User: The target is a phage-related protein from Deinococcus, possibly a single domain of it: MSDRELLWVGSSKQALLDMPEEVRREFGFVLRAVQQGQEHPSIKTWTGAAGVYEIRVNDPDSTYRTVYVANLPDAIYVLHAFQKKSMKGIKTSQRDKDMVRDGLGAARDHSRQVMAARATQAAPKRKEKKK

The starting design is a 69-residue minibinder: SKKYRSVEELTKIVEYYISVYKNSSDKELIKKVRKETLNAMVYSNFASDSSKEQKQIWALIERVPALPQ

Here is the predicted structure of the unmutated complex.
């Protein structure tokens, strides 16, 4: 059983740290399920980009809370997180979508660097054309 | 509420909950302490800058017993 590392883009970590502790606890367990490759009812694919998932937590105080993650080869990346009052409309704004896309770009760049480094470390040192 | 705790501190908190779980018949106390324990652990997991520390915290979380039936 291999648990995926969890990495944070931009201010996404602070956004989750600022949420009420009950909400943060719930996101913690959902993010853990993502790290373990497990399904969870709160996880849905996001149509805005391949490989991006949207996580929503039930809201006892009428505040809508959403977290976006990307499952990349090296890690699960938290791309963006926000909270909005649900009684005013709960759709992801264009600004939020832009932040998710920017975060995905940064996450993909970082993931490529990590994977390139791992490939270099794993390569045989005596890769000779002759025997 | 919002307080980072080391793995050492969280270990003591988990051990306290396990003691409450084993030695108390007060179901509301057990629920309360369990919730407080998990809140502290998730906060420190999110606040941590270390993949190694995060793995240690999740190993501790797995030791937290489910609520009694």
């Amino acid at each position: 059983m291999s648990d995926r590392e969890l990495l944070w883009v931009g201010s996404s970590k602070q956004a989750l740290l600022d949420m009420p502790e009950e909400v943060r606890r719930e996101f913690g367990f959902v993010l853990r399920a993502v790290q373990q490759g497990q399904e969870h009812p709160s996880i849905k694919t996001w149509t805005g980009a391949a490989g991006v998932y949207e996580i929503r937590v039930n809201d006892p105080d009428s505040t809508y809370r959403t977290v976006y993650v990307a499952n990349l080869p090296d890690a699960i990346y938290v791309l963006h997180a926000f909270q909005k009052k649900s009684m005013k409309g709960i759709k992801t704004s264009q600004r939020d979508k832009d932040m998710v896309r920017d975060g995905l770009g940064a996450a993909r760049d970082h993931s490529r660097q990590v994977m390139a480094a791992r490939a270099t470390q794993a390569a045989p040192k005596r890769k000779e054309k002759k025997k | 509420s919002k307080k980072y705790r080391s793995v050492e501190e969280l270990t003591k908190i988990v051990e306290y909950y396990i003691s409450v779980y084993k030695n108390s018949s007060d179901k509301e106390l057990i629920k309360k302490v369990r919730k407080e324990t998990l809140n502290a652990m998730v906060y420190s997991n999110f606040a941590s800058d270390s993949s190694k520390e995060q793995k240690q915290i999740w190993a501790l979380i797995e030791r937290v017993p489910a609520l009694p039936q």

Where does it sit?

Reply: Its second and third helices lie against a mostly helical face of the target. There, target W8, L16, L17, G28, F29 and L31 offer nonpolar surface, interspersed with charged residues such as E5, K13, E21, R24, R25 and R32. All structures here are modelled, so every effect on binding is a prediction rather than a measurement.

User: Call the best design so far the reference, and build each variant on it. Binder N39 hydrogen-bonds to target E21 and R25, while binder E62 forms a salt bridge with target R32. Is N39K/E62R harmful or helpful to the complex?

Reply: Very harmful, the predictions say, and no reliable binding position emerges. Both changes put positive charge near target arginines, so repulsion is plausible, but their effects cannot be separated.

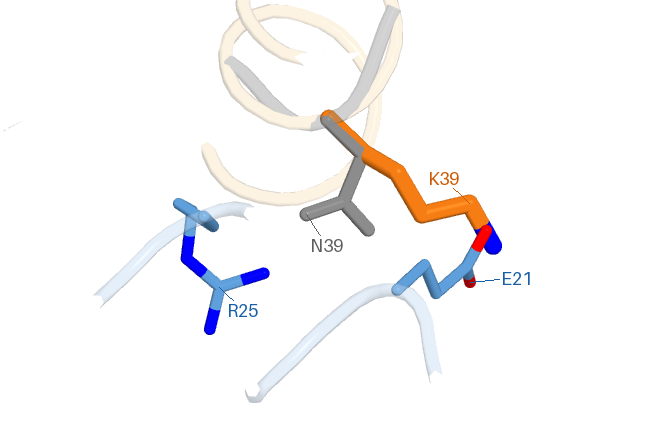
N39K overlaid on the reference pose beside target E21 and R25, with the old side chain gray, the new one orange and target residues blue. Here and below, any dashes link polar atoms that lie close in one sampled model; the text goes by what most predictions agree on, which may be fewer bonds.

User: Binder L38 rests against target R25 and F29, and binder Y43 against L17 and R24. Is L38T/Y43R favourable or unfavourable?

Reply: Strongly unfavourable in the model, which cannot place the binder with confidence. Threonine offers less nonpolar surface than leucine, and arginine replaces a ring with a positive charge near target R24. Either could be responsible.

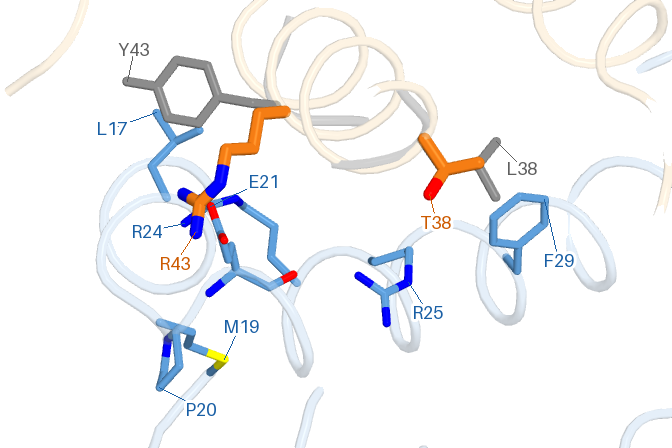
L38T/Y43R overlaid on the reference pose, near target L17, R24, R25 and F29.

User: Binder I13 has no steady target contact, and N39 has those hydrogen bonds to E21 and R25. Should I prioritize I13L/N39D?

Reply: No, predicted binding falls. L13 stays off the interface. D39 forms a salt bridge with target R25 but sits close to negative E21, and binder K35 loses contact with R25. Neutral asparagine probably suits this mixed-charge spot better, though I13L may contribute.

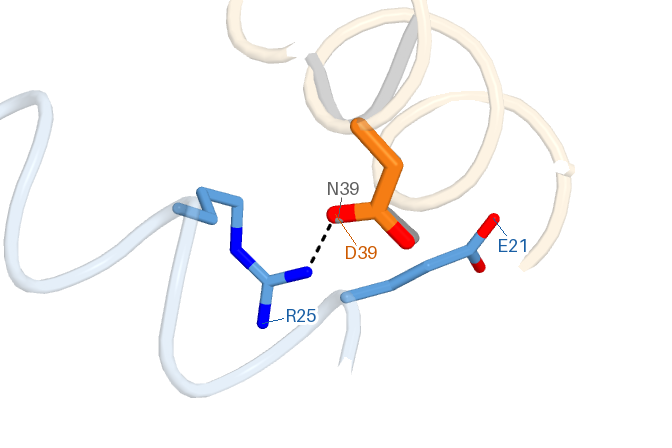
N39D beside target E21 and R25.

User: Binder N45 makes no consistent contact, and S48 only grazes target K13. Would the binder bind better or worse after N45L/S48A?

Reply: Better, as predicted, so this becomes the reference. Neither position gains a contact. Elsewhere, binder Q54 now meets target E5 and hydrogen-bonds to the L6 backbone, binder S1 makes a backbone hydrogen bond to R24, and binder W58 leaves G28 and F29. The pair may subtly adjust the binder's fold, but neither change can be credited alone.

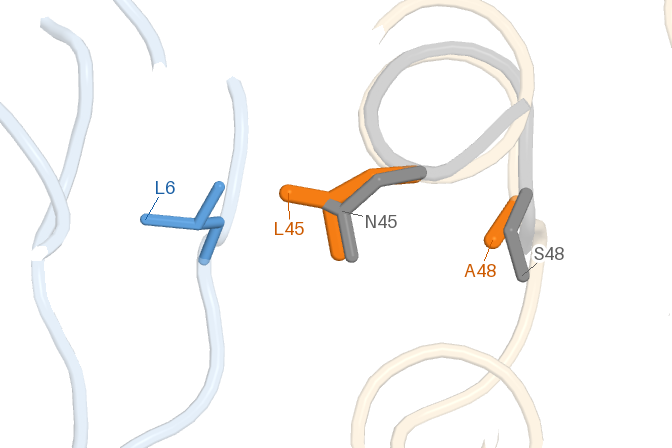
N45L/S48A, with target L6.

User: Binder V42 lies against target R24 and R25. Does V42F harm or help the complex?

Reply: It is predicted to help, and it joins the reference. F42 keeps R25, gives up R24 and reaches G28 and F29. Glycine has no side chain, so it likely leaves a hollow on the target helix that a flat ring can cover.

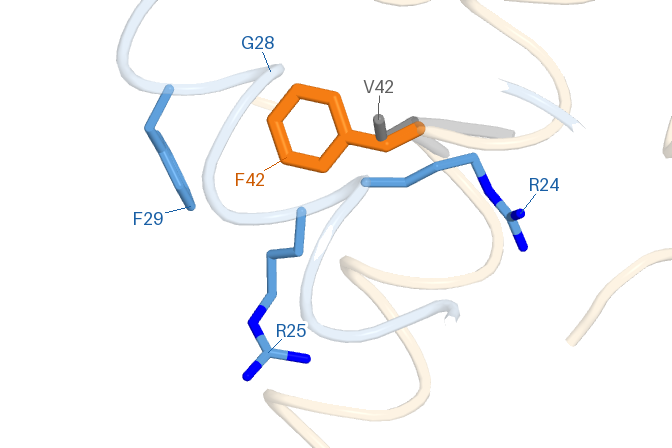
V42F among target R24, R25, G28 and F29.

User: Binder A47 touches target L17. Binder Q54 contacts E5 and L6 and hydrogen-bonds to the L6 backbone. State whether A47S/Q54R is favourable or unfavourable.

Reply: Its computed effect is very unfavourable. S47 only brushes target K13 and L17. R54 gains a salt bridge with E5 but loses the backbone hydrogen bond, while binder F46 and S51 lose contact with L6 and E5, respectively. The salt bridge apparently cannot offset these losses, whichever change matters more.

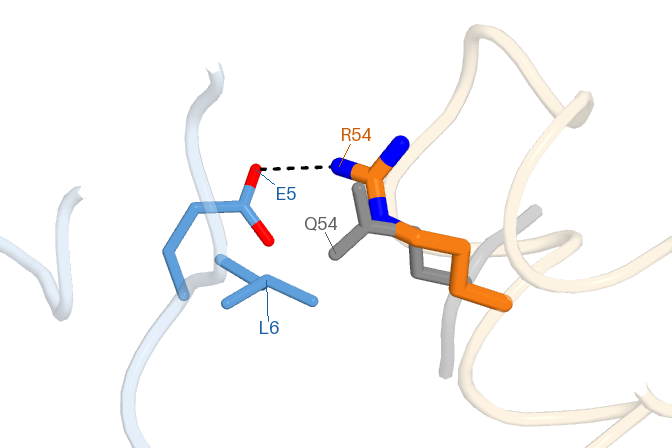
Q54R beside target E5 and L6.

User: Should I prioritize Q54F, which replaces that same glutamine beside target E5 and L6?

Reply: No, expected binding drops sharply. F54 still touches L6, but loses E5 and cannot hydrogen-bond to the backbone. A strand backbone with exposed polar groups probably needs a partner like glutamine's amide.

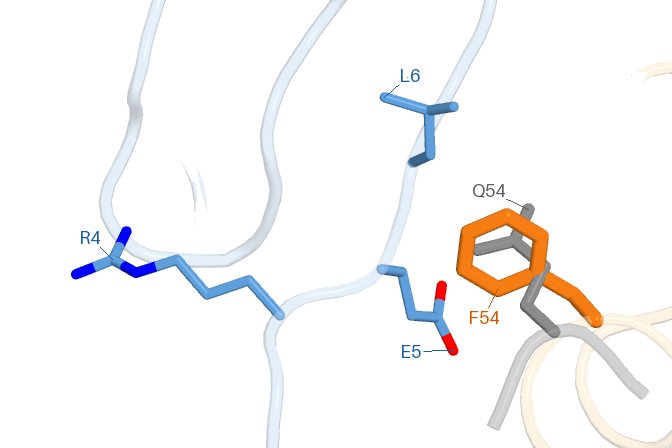
Q54F near target R4, E5 and L6.

User: Binder I61 now makes only glancing contact with target F29. Is binding better or worse after I61Q?

Reply: Much worse, according to the prediction. Q61 actually sits more fully against F29, while binder F46 loses target L6. The contacts explain little of so large a drop; isoleucine may help hold the binder's own helices together.

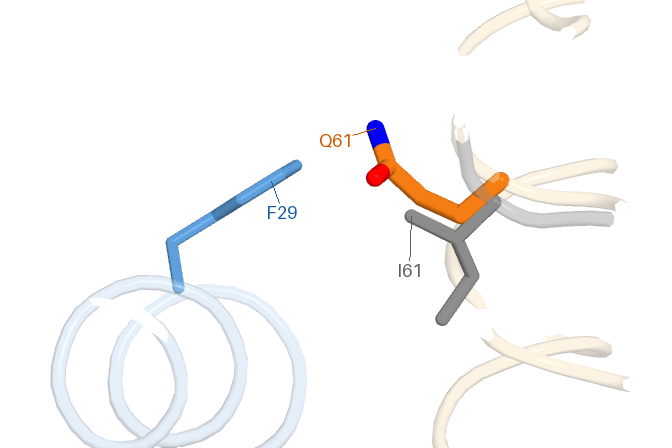
I61Q beside target F29.

User: Binder Y43 covers target L17 and R24, and I61 just reaches F29. Is Y43W/I61L harmful or helpful?

Reply: Very harmful in the model, with no dependable placement of the binder. Both changes look conservative, but tryptophan is bulkier and leucine branches differently. Shape may matter at either position.

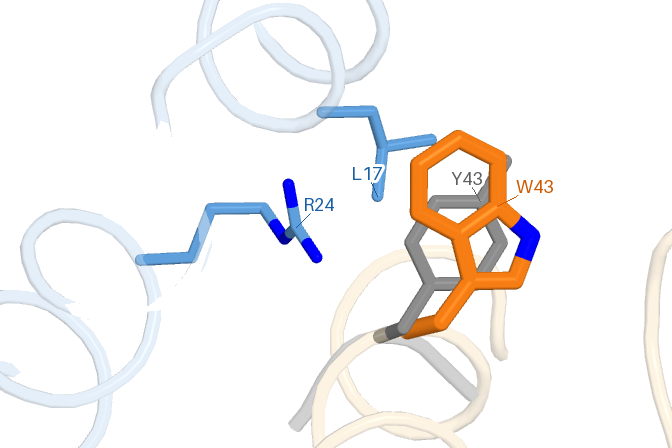
Y43W near target L17 and R24.

User: Binder F46 nestles among target L6, W8, L16, R24, G28 and L31. Is F46L favourable for binding?

Reply: It is predicted to be strongly unfavourable. L46 keeps W8, L16 and R24 but misses L6, G28 and L31. Binder L38 also loses F29, and Q54 loses E5. Leucine seems too small for this pocket, and the surrounding interface loosens.

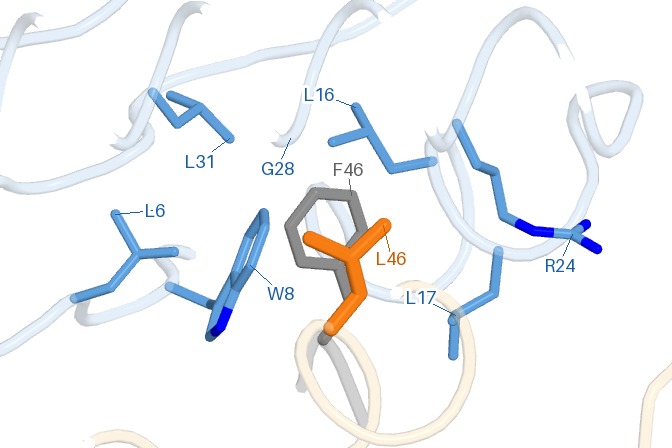
F46L among target L6, W8, L16, R24, G28 and L31.

User: Back at binder Q54, with its E5 contact and hydrogen bond to the L6 backbone, is Q54I worth prioritizing?

Reply: No, modelled binding falls, though less than with phenylalanine. I54 retains only the nonpolar contact with target L6. Arginine, phenylalanine and isoleucine all lose the backbone hydrogen bond, which suggests it is glutamine's main contribution.

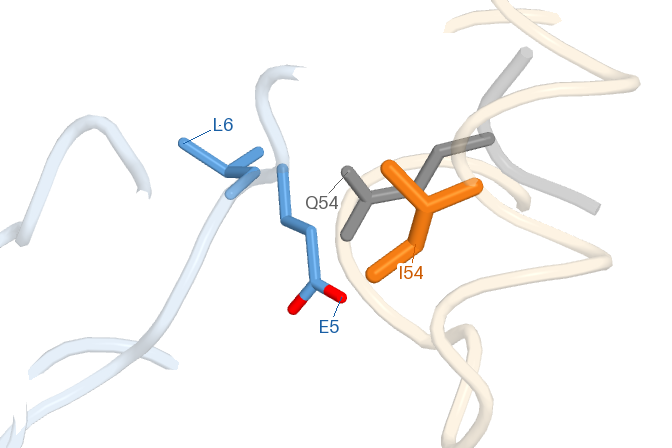
Q54I beside target E5 and L6.

User: Binder F42 lies over target R25, G28 and F29. Would F42W bind better or worse?

Reply: Far worse, by prediction, and the binder's position becomes uncertain. With no trustworthy contacts to inspect, I can only infer that the double ring overfills a space that fits phenylalanine.

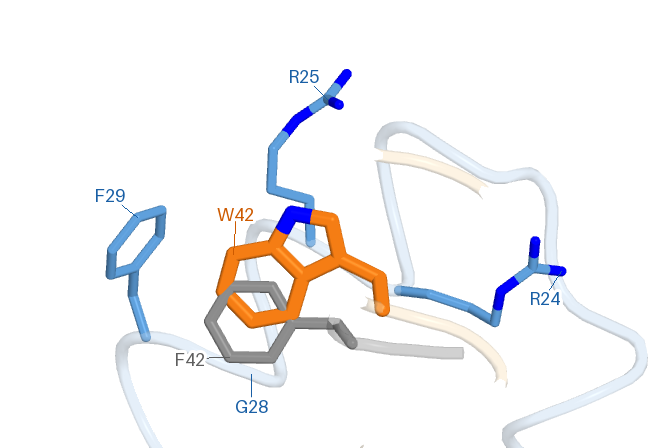
F42W near target R24, R25, G28 and F29.

User: And is F42S, at the same spot over R25, G28 and F29, harmful or helpful?

Reply: The computed effect is very harmful, again without a convincing bound arrangement. Small, polar serine would presumably leave the surface around target G28 and F29 uncovered.

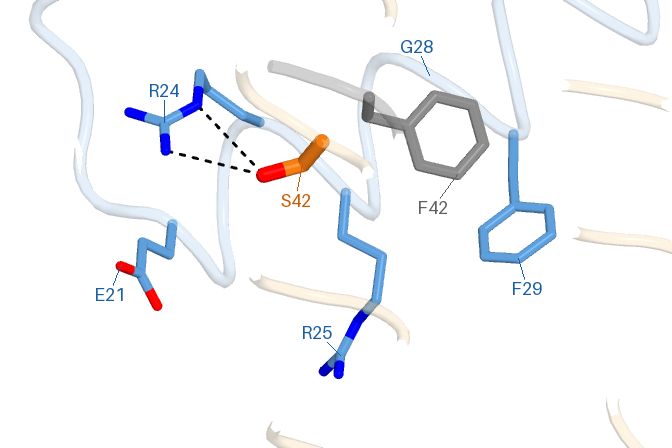
F42S near target R24, R25, G28 and F29.

User: Binder K2, in a loop, hydrogen-bonds to the backbone of target D18. Is K2Y favourable or unfavourable?

Reply: Neither; it looks neutral in the prediction, and the reference keeps K2. Y2 makes no lasting target contact, so that hydrogen bond near the chain's end probably contributes little.

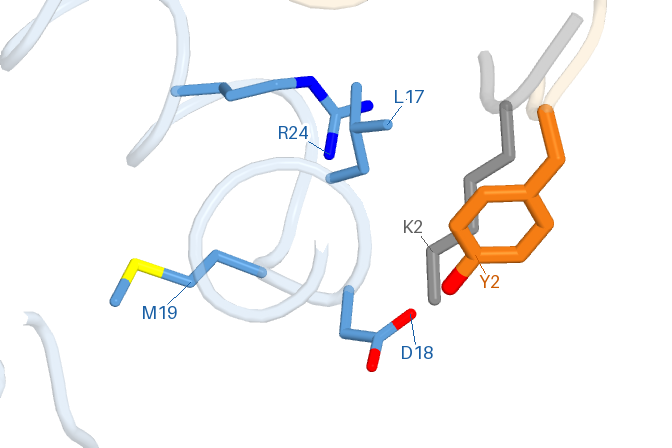
K2Y near target L17, D18, M19 and R24.

User: Binder A47 sits against target L17. Should I prioritize A47W?

Reply: No, predicted binding falls steeply, and the model finds no credible docking. Alanine's methyl group already reaches L17, so there is probably no room for a large ring.

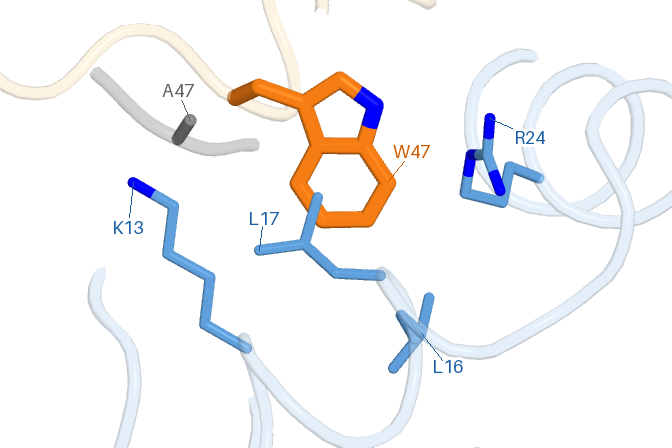
A47W near target K13, L16, L17 and R24.

User: Binder P65, in the third helix, has no steady target contact. Would binding be better or worse with P65E?

Reply: Better in the model, so E65 enters the reference. It lies against target F29 and forms no salt bridge. The gain may come from its longer side chain reaching the ring, or from removing a proline, which interrupts a helix's backbone hydrogen bonds.

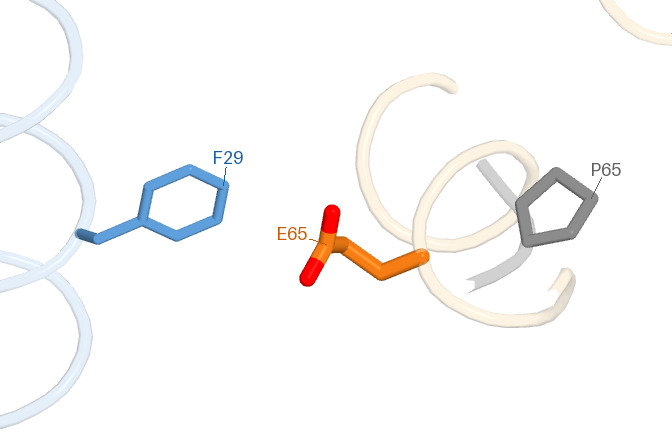
P65E beside target F29.

User: Does F42L harm or help, given that binder F42 touches target R25, G28 and F29?

Reply: It is expected to do great harm. L42 keeps R25 and G28 but misses F29, and binder W58 loses target Q35. Valine, leucine, serine and tryptophan all trail phenylalanine here, which points to size and shape mattering beyond hydrophobicity.

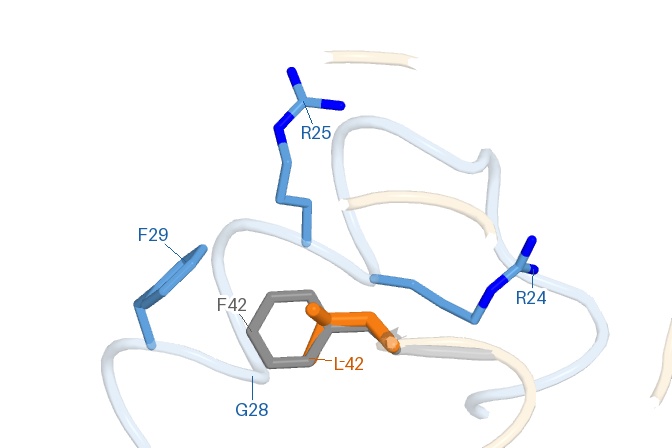
F42L among target R24, R25, G28 and F29.

User: Binder W58 rests on target R32 and Q35. State whether W58Q is favourable or unfavourable.

Reply: Highly unfavourable, the model indicates. Q58 hydrogen-bonds to Q35 and touches target D3, but leaves R32, which binder I61 now contacts. Binder E62 ends up near like-charged D3, and Q54 loses L6. A hydrogen bond seemingly cannot replace tryptophan's broad face.

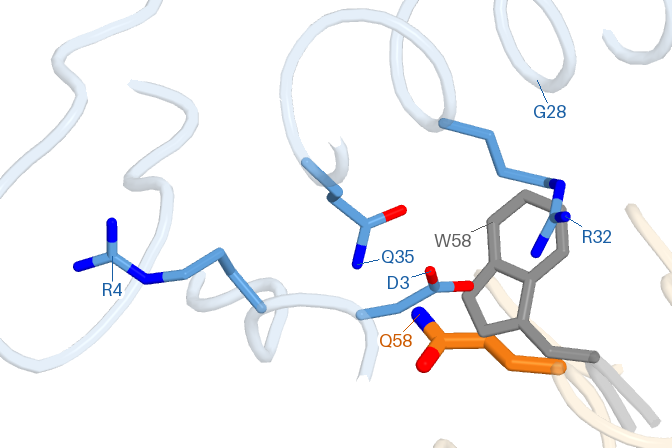
W58Q near target D3, R32 and Q35.

User: Binder E65 lies against target F29. Should I prioritize E65R?

Reply: There is no particular reason to; predicted binding is about unchanged, and E65 stays. R65 also touches F29, although binder W58 loses Q35. Since opposite charges perform alike, the advantage over proline probably reflects side-chain reach or helix geometry.

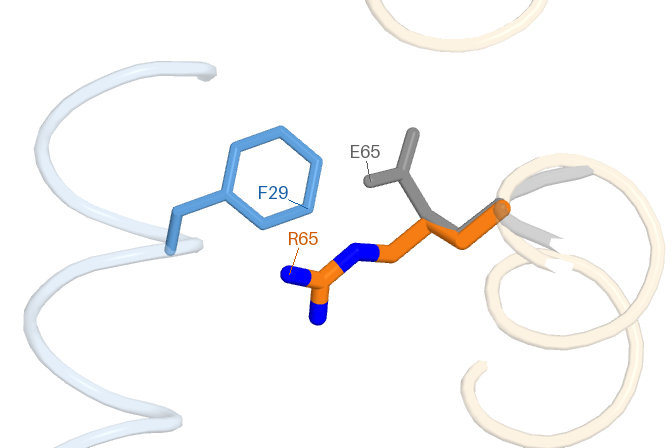
E65R beside target F29.

User: Which design is best overall?

Reply: The one carrying V42F/N45L/S48A/P65E, whose interface is confidently modelled and whose predicted binding is far better than the starting design's: SKKYRSVEELTKIVEYYISVYKNSSDKELIKKVRKETLNAMFYSLFAADSSKEQKQIWALIERVEALPQ

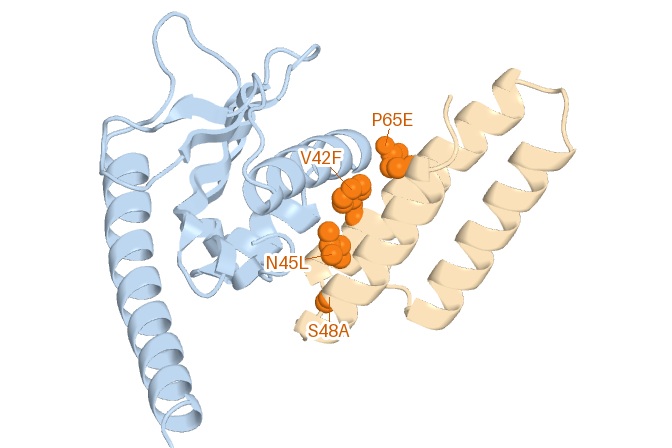
The final complex, with the target pale blue, the binder pale orange and side chains that differ from the start shown as orange spheres.

User: What does this target want from a binder?

Reply: The predictions favor well-fitted aromatic rings: binder F46 in the pocket lined by target L6, W8, L16 and L31, F42 over G28 and F29, and W58 against R32 and Q35. Beside them, they favor a small A47 against target L17, an amide at binder 54 to meet the L6 backbone, and nonpolar I61 over glutamine.

Binder L38, N39, Y43 and E62 also line the interface and look worth keeping, though they are changed only in pairs. L45 and A48 help as a pair, apparently indirectly. Binder position 65 favors a long, helix-compatible side chain of either charge, while position 2 appears tolerant.

The predictions argue against shrinking the aromatic anchors, putting tryptophan at 42 or 47, giving up Q54's hydrogen bond, and adding a charge for one partner without checking its neighbours.